Swapping side chains on a nanobody against a DUF357 protein

The target was a DUF357 domain-containing protein, or possibly one domain of it: MNQRERIEKDLTMFEERLEKIDLSRASKIVFIAVAMAKQYHSDAKYYLEKKDYFTAFGCINYAHGLLDAHLKIKNKKEKKKKG

The starting nanobody, numbered sequentially along its chain: EVQLVESGGGLVQAGDSLRLSCTASGRSLIVYDVAWFRQAPGKEREFVSVIDQLAGTTDYADSVRGRFSISADSAKNTVYLQMNSLKPEDTAVYYCAVGRNIHPYFRHRLSEYQHWGQGTQVTVSS

Folding the sequences together gives this model.
């Protein structure tokens, strides 16, 4: 898988994750984190178009990291409620 | 799967106003970029306006800037296009479209939008 294909896969994966997020009861901090992640995802698409693969890869990995951090925090809170 | 239905089109006189609605079912619009495009007879489909509800940002084609306003009501899962000071040149079929988080540089591109409504006719007579 070449650099473009790897970045395209990560971009698509982010879009799929975004569609599954329920924001109807999200805290302000989760809302801000998702907005920031969306900005980095869109920046990655921009740099991919410009063939700046290094910057694009950095942007999309950071976007996923923002989702990971805040979705993990939400999941821990939901587990504590049930446990 | 998101499904889009436009409404609010009609026949009006130059200088009049209309408000178009785009209502979605199946999924919430809040995570999508939602755009209006239009297609005049014999012309290509062209960008009109776009809204990103999460970012709170909007953009407009130069030909409509200052006359058209895009807004959203997330509770109704609906995006509106308020069209003021209508001109005969605004006559077209207006389409609602959604895309999965589009960079502002690319928001005018048809290829960035995966789901489209059926369109609503707007006719502005002189």
């Amino acid at each position: 898988m070449n650099q473009r294909e790897r970045i395209e896969k990560d971009l698509t994966m982010f879009e799929e994750r975004l569609e599954k997020i329920d924001l109807s009861r999200a805290s302000k901090i989760v809302f801000i984190a998702v907005a920031m992640a969306k900005q980095y995802h869109s920046d990655a698409k921009y740099y991919l178009e410009k063939k700046d693969y290094f910057t694009a890869f950095g942007c999309i990995n950071y976007a996923h990291g923002l989702l990971d951090a805040h979705l993990k925090i939400k999941n821990k809170k939901e587990k504590k409620k049930k446990g | 799967e998101v499904q889009l239905v436009e409404s609010g089109g009609g026949l009006v006189q130059a200088g009049d106003s209309l408000r178009l609605s785009c209502t979605a079912s199946g999924r919430s619009l809040i995570v999508y970029d939602v755009a209006w495009f239009r297609q005049a007879p014999g012309k290509e489909r062209e960008f009109v306006s776009v809204i990103d509800q999460l970012a709170g940002t909007t953009d407009y084609a130069d030909s409509v800037r200052g006359r058209f306003s895009i807004s959203a009501d997330s509770a109704k899962n609906t995006v509106y296009l308020q069209m003021n000071s209508l001109k005969p040149e605004d006559t077209a079929v207006y389409y609602c479209a959604v895309g999965r988080n589009i960079h502002p540089y690319f928001r005018h591109r048809l290829s960035e939008y995966q789901h489209w409504g059926q369109g609503t006719q707007v006719t502005v007579s002189s």

All the structures and outcomes here were predicted by computer, and none was checked in the laboratory.

Trial 1 applied R100Y/N101E/F106L to the starting design, our first parent. In the binder's CDR3, R100 formed salt bridges with target E15 and E19, N101 hydrogen-bonded to target H41 and the K38 backbone, and F106 rested on target Y46 and E49. Predicted binding was reduced. The variant had no reliable placement on the target, and the blame could not be divided among the swaps.

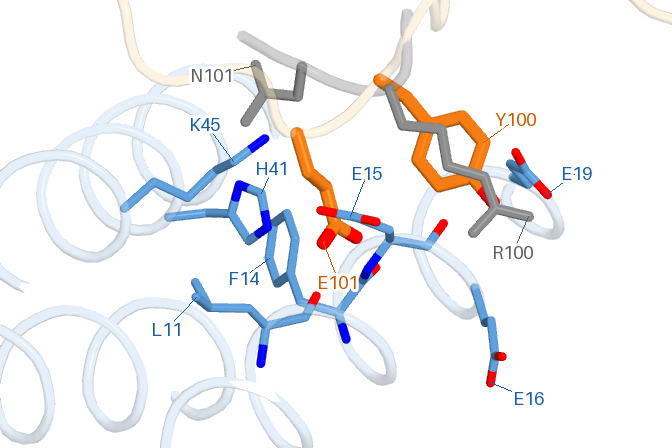
R100Y/N101E overlaid on the parent's pose near target E15, E19 and H41, with old side chains gray, new ones orange and target residues blue. In every panel, a dashed line is a polar contact in that particular model; the text goes by what most predictions agree on, which may be fewer bonds.

Trial 2 was Y32A/L54D/F106Y. Besides F106, it changed CDR1's Y32, which hydrogen-bonded to target E19, and CDR2's L54, which lay against target L23, F31 and K38. This was a poorer predicted binder, with an uncertain pose. Alanine could not keep the hydrogen bond, and aspartate may have been costly beside greasy side chains.

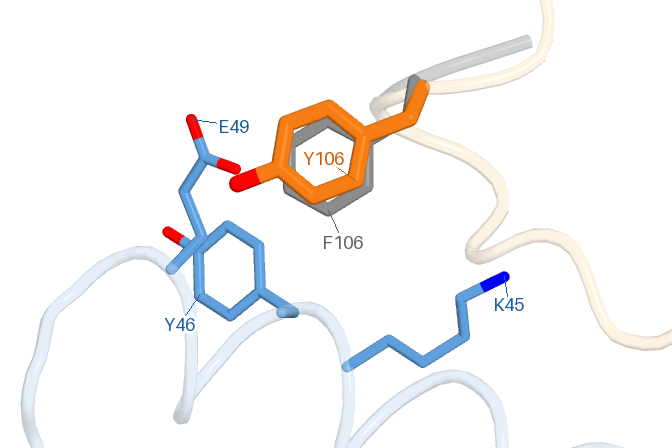
F106Y overlaid on the parent's pose near target K45, Y46 and E49.

Trial 3, V31Q/F106P/E112K, altered the binder's contacts with target L18, Y46 and K45, respectively. It came out behind in the prediction. No clear pose emerged, but replacing a salt-bridging glutamate with lysine could have turned attraction to target K45 into repulsion.

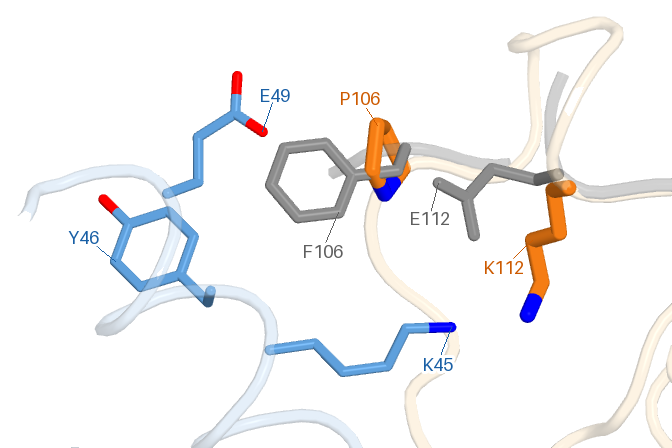
F106P/E112K overlaid on the parent's pose near target K45, Y46 and E49.

In trial 4, N101E/Y105L replaced the hydrogen-bonding asparagine and a tyrosine that leaned on target Y46. The pair was expected to hurt, and the binder's position became doubtful. Perhaps the longer, charged glutamate could not reproduce asparagine's bonds, though neither swap was tried alone.

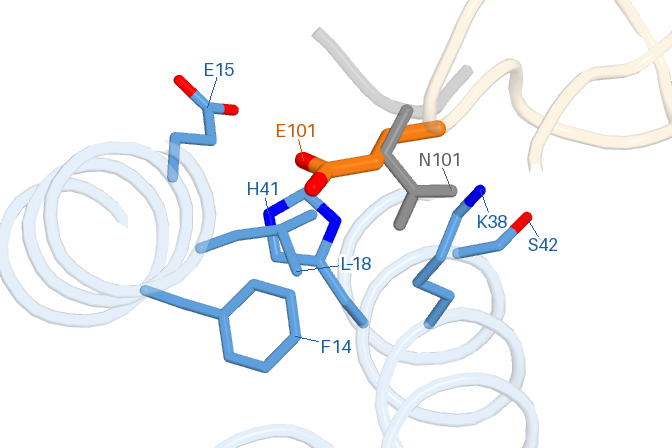
N101E near target K38, H41 and S42.

Trial 5, Y32E/F106I, removed the rings that met target E19 and Y46. Again predicted binding was reduced, with no dependable pose. A glutamate facing the acidic E19 was one plausible cause, and the loss of a flat ring against Y46 another.

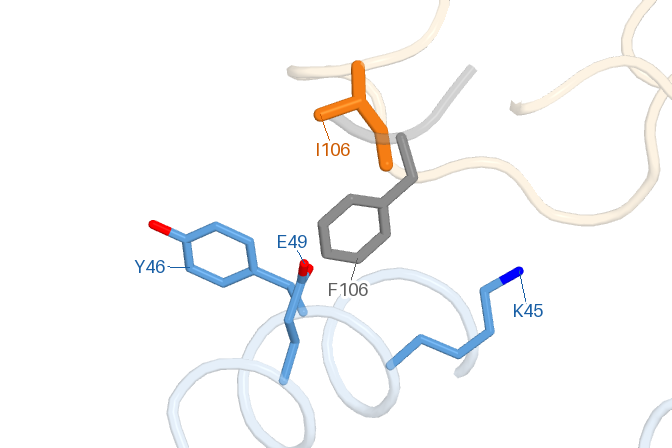
F106I near target K45, Y46 and E49.

Trial 6 was V31I/R100F. Binder V31 touched target L18, while R100 paired with target E15 and E19. Predicted binding was greatly improved, and this design became the parent. I31 reached both L18 and E19. F100 settled against target F14, E15, L18 and H41, and its backbone hydrogen-bonded to target K45. Burying nonpolar surface was probably worth more than arginine's salt bridges, which had to compete with water, but the credit belonged to the swaps jointly.

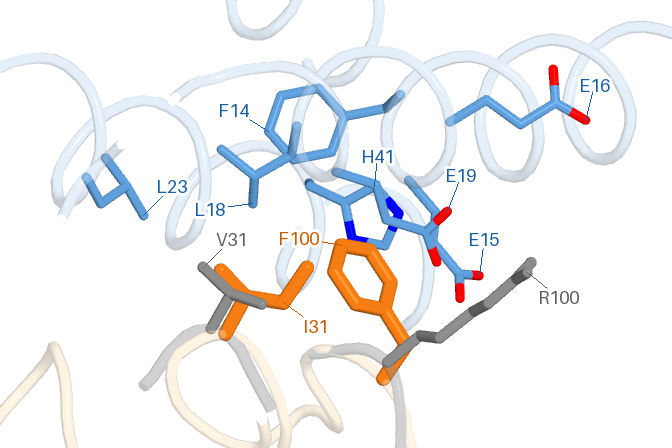
V31I/R100F near target F14, E15, L18, E19 and H41.

Trial 7 tried Y32G/I102L on this parent. Y32 still bonded to target E19, whereas binder I102 only grazed target S42 and K45. The result was a much poorer predicted binder that found no definite pose. Glycine gave up the hydrogen bond and may also have loosened CDR1.

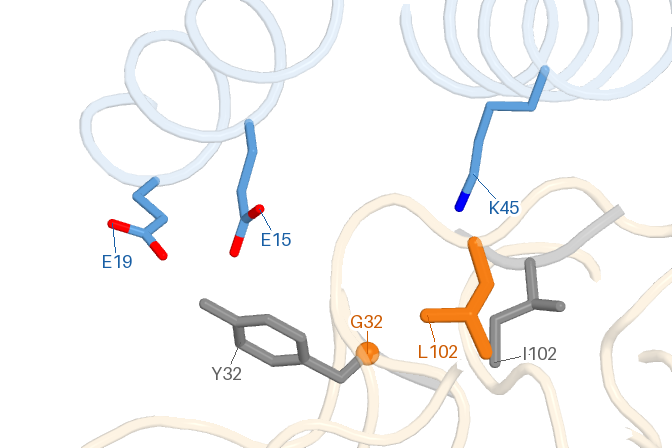
Y32G/I102L overlaid on the parent's pose near target E15, E19 and K45.

Trial 8, F100Y, added just a hydroxyl to the ring nestled against target F14, L18 and H41. It came out far behind in the prediction, and the pose was no longer trustworthy. Since this swap stood alone, it suggested that the ring's snug position left little room for a polar tip.

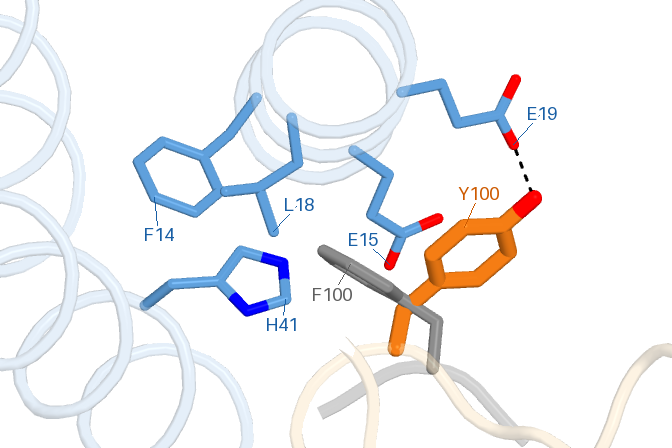
F100Y near target F14, E15, L18 and H41.

Trial 9, I31T/Y32E/F100L, changed three binder residues gathered around target L18 and E19. Predicted binding was sharply reduced, leaving the pose unresolved. The smaller threonine and leucine presumably covered less of the nonpolar patch, while glutamate again brought negative charge toward E19.

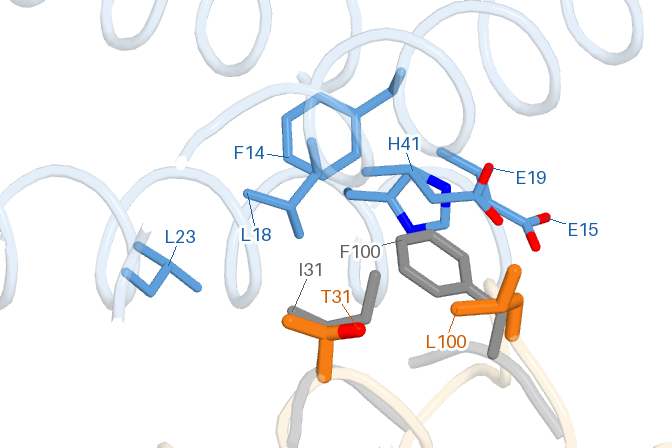
I31T/F100L overlaid on the parent's pose near target F14, L18 and E19.

Trial 10 made the single swap H103M, at a CDR3 residue lying against target S42 and Y46. It was expected to hurt badly. The model could not place the variant with any certainty. Histidine's compact, polar ring may have fitted this spot, or supported the loop, in a way that flexible methionine could not.

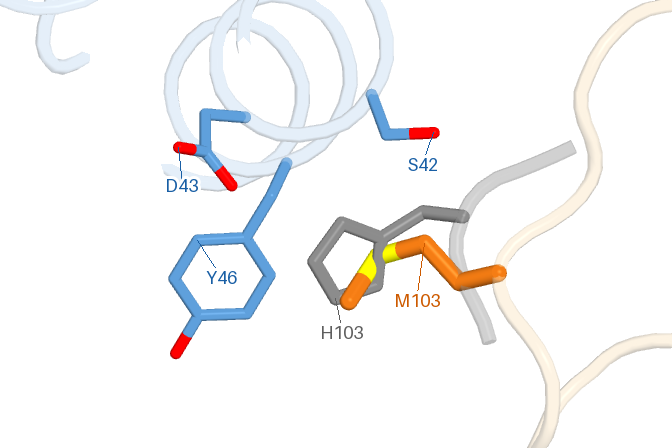
H103M near target S42, D43 and Y46.

In trial 11, F106M/E112M replaced the ring on target Y46 and E49, along with a glutamate now only brushing target K45. The variant fell far behind in the prediction and lacked a settled pose. Losing the aromatic contact was a likely contributor, although every swap at position 106 had come with others.

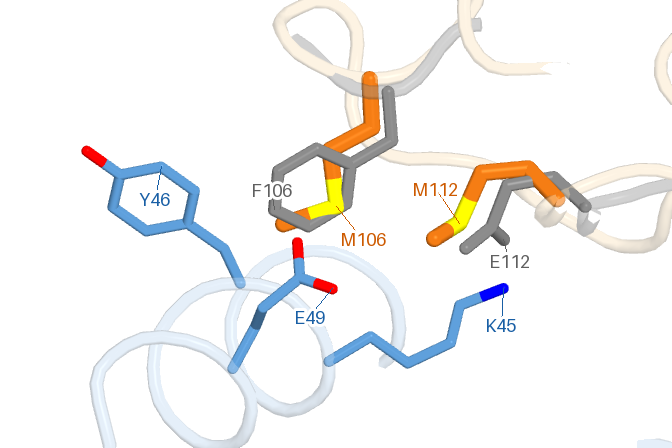
F106M/E112M near target K45, Y46 and E49.

Trial 12 was L54D/H103R/Y105Q. The leucine sat by target L23, F31 and K38, and both rings touched target Y46. This made a far poorer predicted binder, with no convincing pose. Charged or polar groups in place of all that packing probably cost too much, even with K38 as a possible partner for the aspartate.

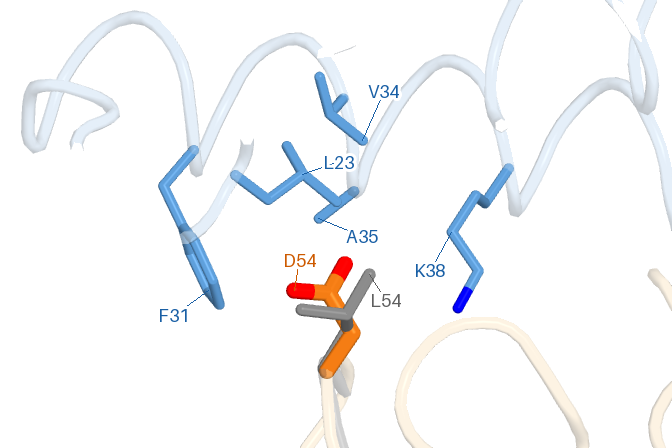
L54D overlaid on the parent's pose near target L23, F31 and K38.

Trial 13, F100I/H103F, took away the ring beside target L18 and enlarged the one beside target S42 and Y46. Predicted binding was greatly reduced, and the placement was uncertain. Both positions had already proved sensitive to single swaps, so either could have been responsible.

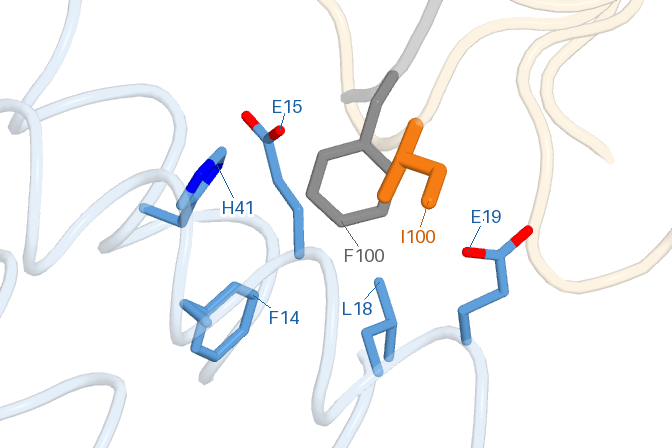
F100I near target F14, L18 and H41.

Trial 14 tested Y32W, replacing the tyrosine that hydrogen-bonded to target E19. It came out behind in the prediction. The binder kept a pose, but W32 merely skimmed target E15 and E19, and the hydrogen bond was gone. Apparently a large ring alone could not stand in for tyrosine and its well-placed hydroxyl.

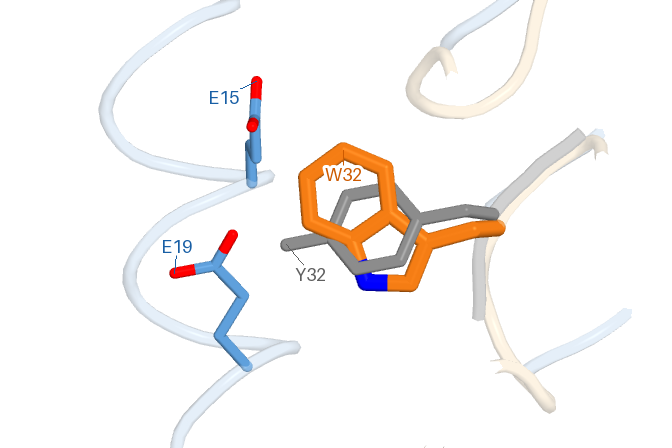
Y32W near target E15 and E19.

Trial 15, I31Y/Y32H, changed the CDR1 neighbors that met target L18 and E19. These swaps were expected to hurt severely, and no credible pose remained. Tyrosine may have been too bulky at position 31, or histidine too short to bond from position 32.

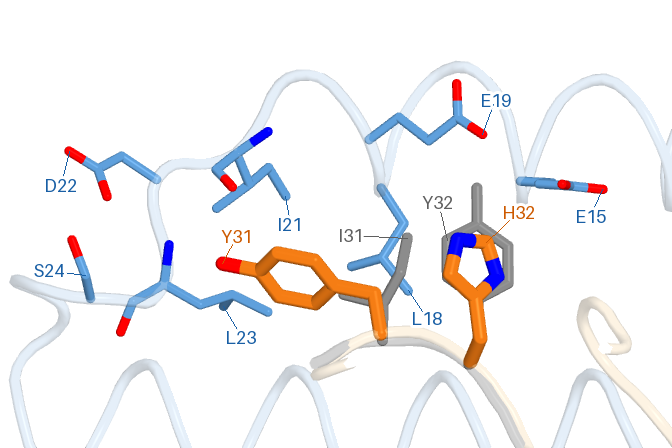
I31Y/Y32H overlaid on the parent's pose near target L18, E19 and L23.

Trial 16, L54V, shortened the CDR2 side chain touching target L23, F31 and K38. This was a better predicted binder and took over as the parent. V54 contacted target F31, A35 and K38, while binder I31 picked up target L23. Binder N101 gained a hydrogen bond to target K38, although binder D52 lost its salt bridge there. The smaller, still nonpolar valine seemed to let the loops settle more comfortably against the helix.

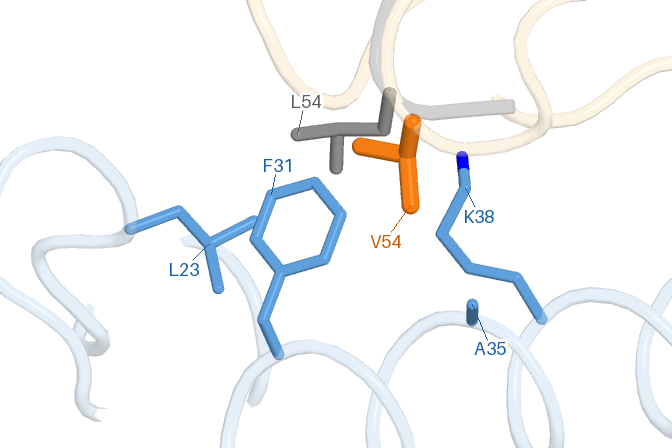
L54V near target L23, F31, A35 and K38.

Trial 17 was D33G/I102T/Y105R. Binder D33 had no lasting target contact, I102 lightly touched target S42 and K45, and Y105 lay on target Y46. Predicted binding was improved, so all three swaps were carried forward. G33 just reached target K38, T102 made no persistent contact, and R105 still rested on Y46, as arginine's flat, charged end can do on a ring.

Elsewhere, binder R27 traded a salt bridge with target E19 for hydrogen bonds to the backbone of E19 and I21, and binder I30 met target F31. Binder I31 let go of target E19, and V54 of target K38. A shift in CDR1 may have helped, but the contacts did not single out a cause.

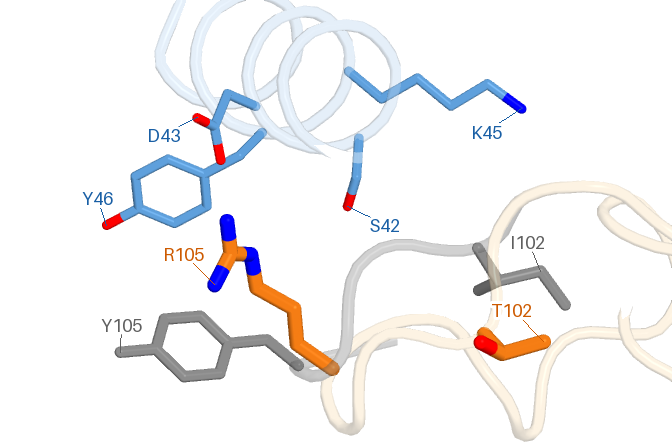
I102T/Y105R near target S42, K45 and Y46.

Trial 18 applied R27S/F100M/N101P to the new parent. R27 held the target backbone, F100 now covered target E15, L18 and E19, and N101 hydrogen-bonded to target S42. The variant was a much poorer predicted binder with no stable placement. Serine probably lacked the reach, methionine had no ring, and proline could not donate a hydrogen bond.

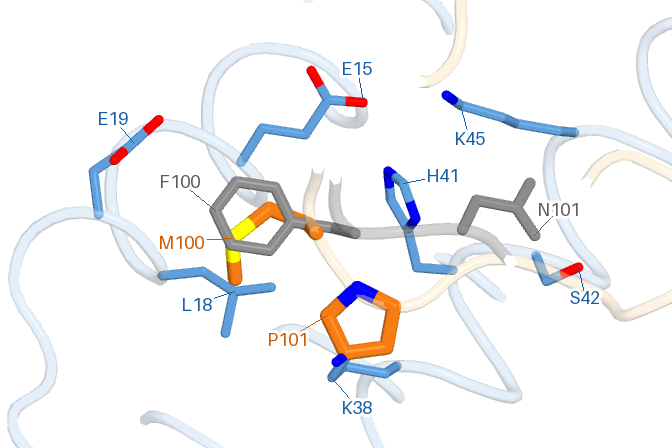
F100M/N101P overlaid on the parent's pose near target E15, L18, E19 and S42.

Trial 19, R27H/R105L, replaced the arginines that met the target's E19 and I21 backbone and its Y46 ring. It came out far behind in the prediction. H27 touched E19 and kept that backbone bond but lost the one to I21, while L105 still lay on Y46. Such modest changes did not fully explain the drop, though removing positive charges from a binder facing several glutamates may have contributed.

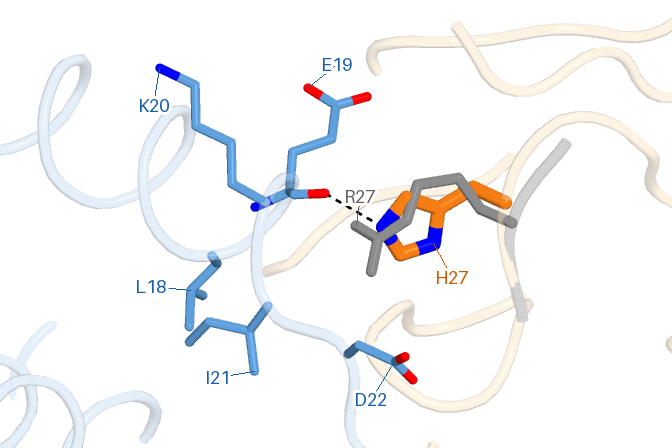
R27H near target E19, K20 and I21.

The best design overall was that of trial 17, carrying V31I/D33G/L54V/R100F/I102T/Y105R. It was a far better predicted binder than the start, and its interface was modelled with confidence.

Its sequence: EVQLVESGGGLVQAGDSLRLSCTASGRSLIIYGVAWFRQAPGKEREFVSVIDQVAGTTDYADSVRGRFSISADSAKNTVYLQMNSLKPEDTAVYYCAVGFNTHPRFRHRLSEYQHWGQGTQVTVSS

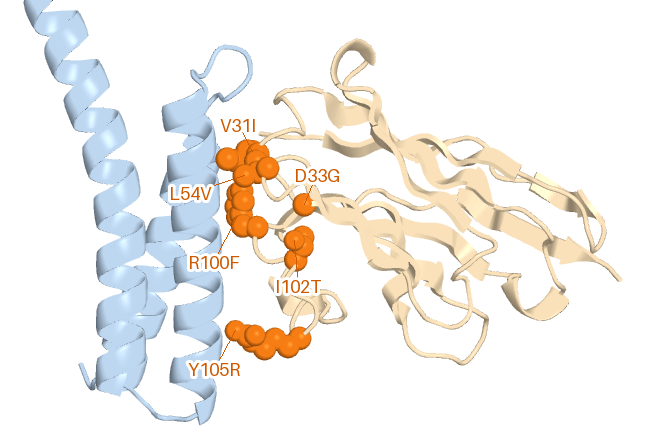
The final complex, with the target pale blue, the binder pale orange and side chains that differ from the start shown as orange spheres.

So what did this target want? The predictions favored nonpolar cover for target L18, L23, F31, V34 and A35, supplied by binder I30, I31, a compact V54 and the plain ring of F100. At target Y46 they favored flat side chains, with F106 and R105 in the best design. Around these sat the binder's polar contacts: R27 to the target backbone, Y32 and H115 to target E19, Q114 to target E15, and N101 to target S42. Binder D52, R109 and E112 formed salt bridges with target K38, E49 and K45, respectively.

The clearest things to avoid, each predicted to hurt on its own, were tyrosine at binder position 100, tryptophan at 32 and methionine at 103, even though H103 was not among the best design's main contacts. More tentatively, because they came only in combinations, the predictions disfavored acidic residues at binder positions 32, 54 and 101, shorter side chains at 27, and giving up F106.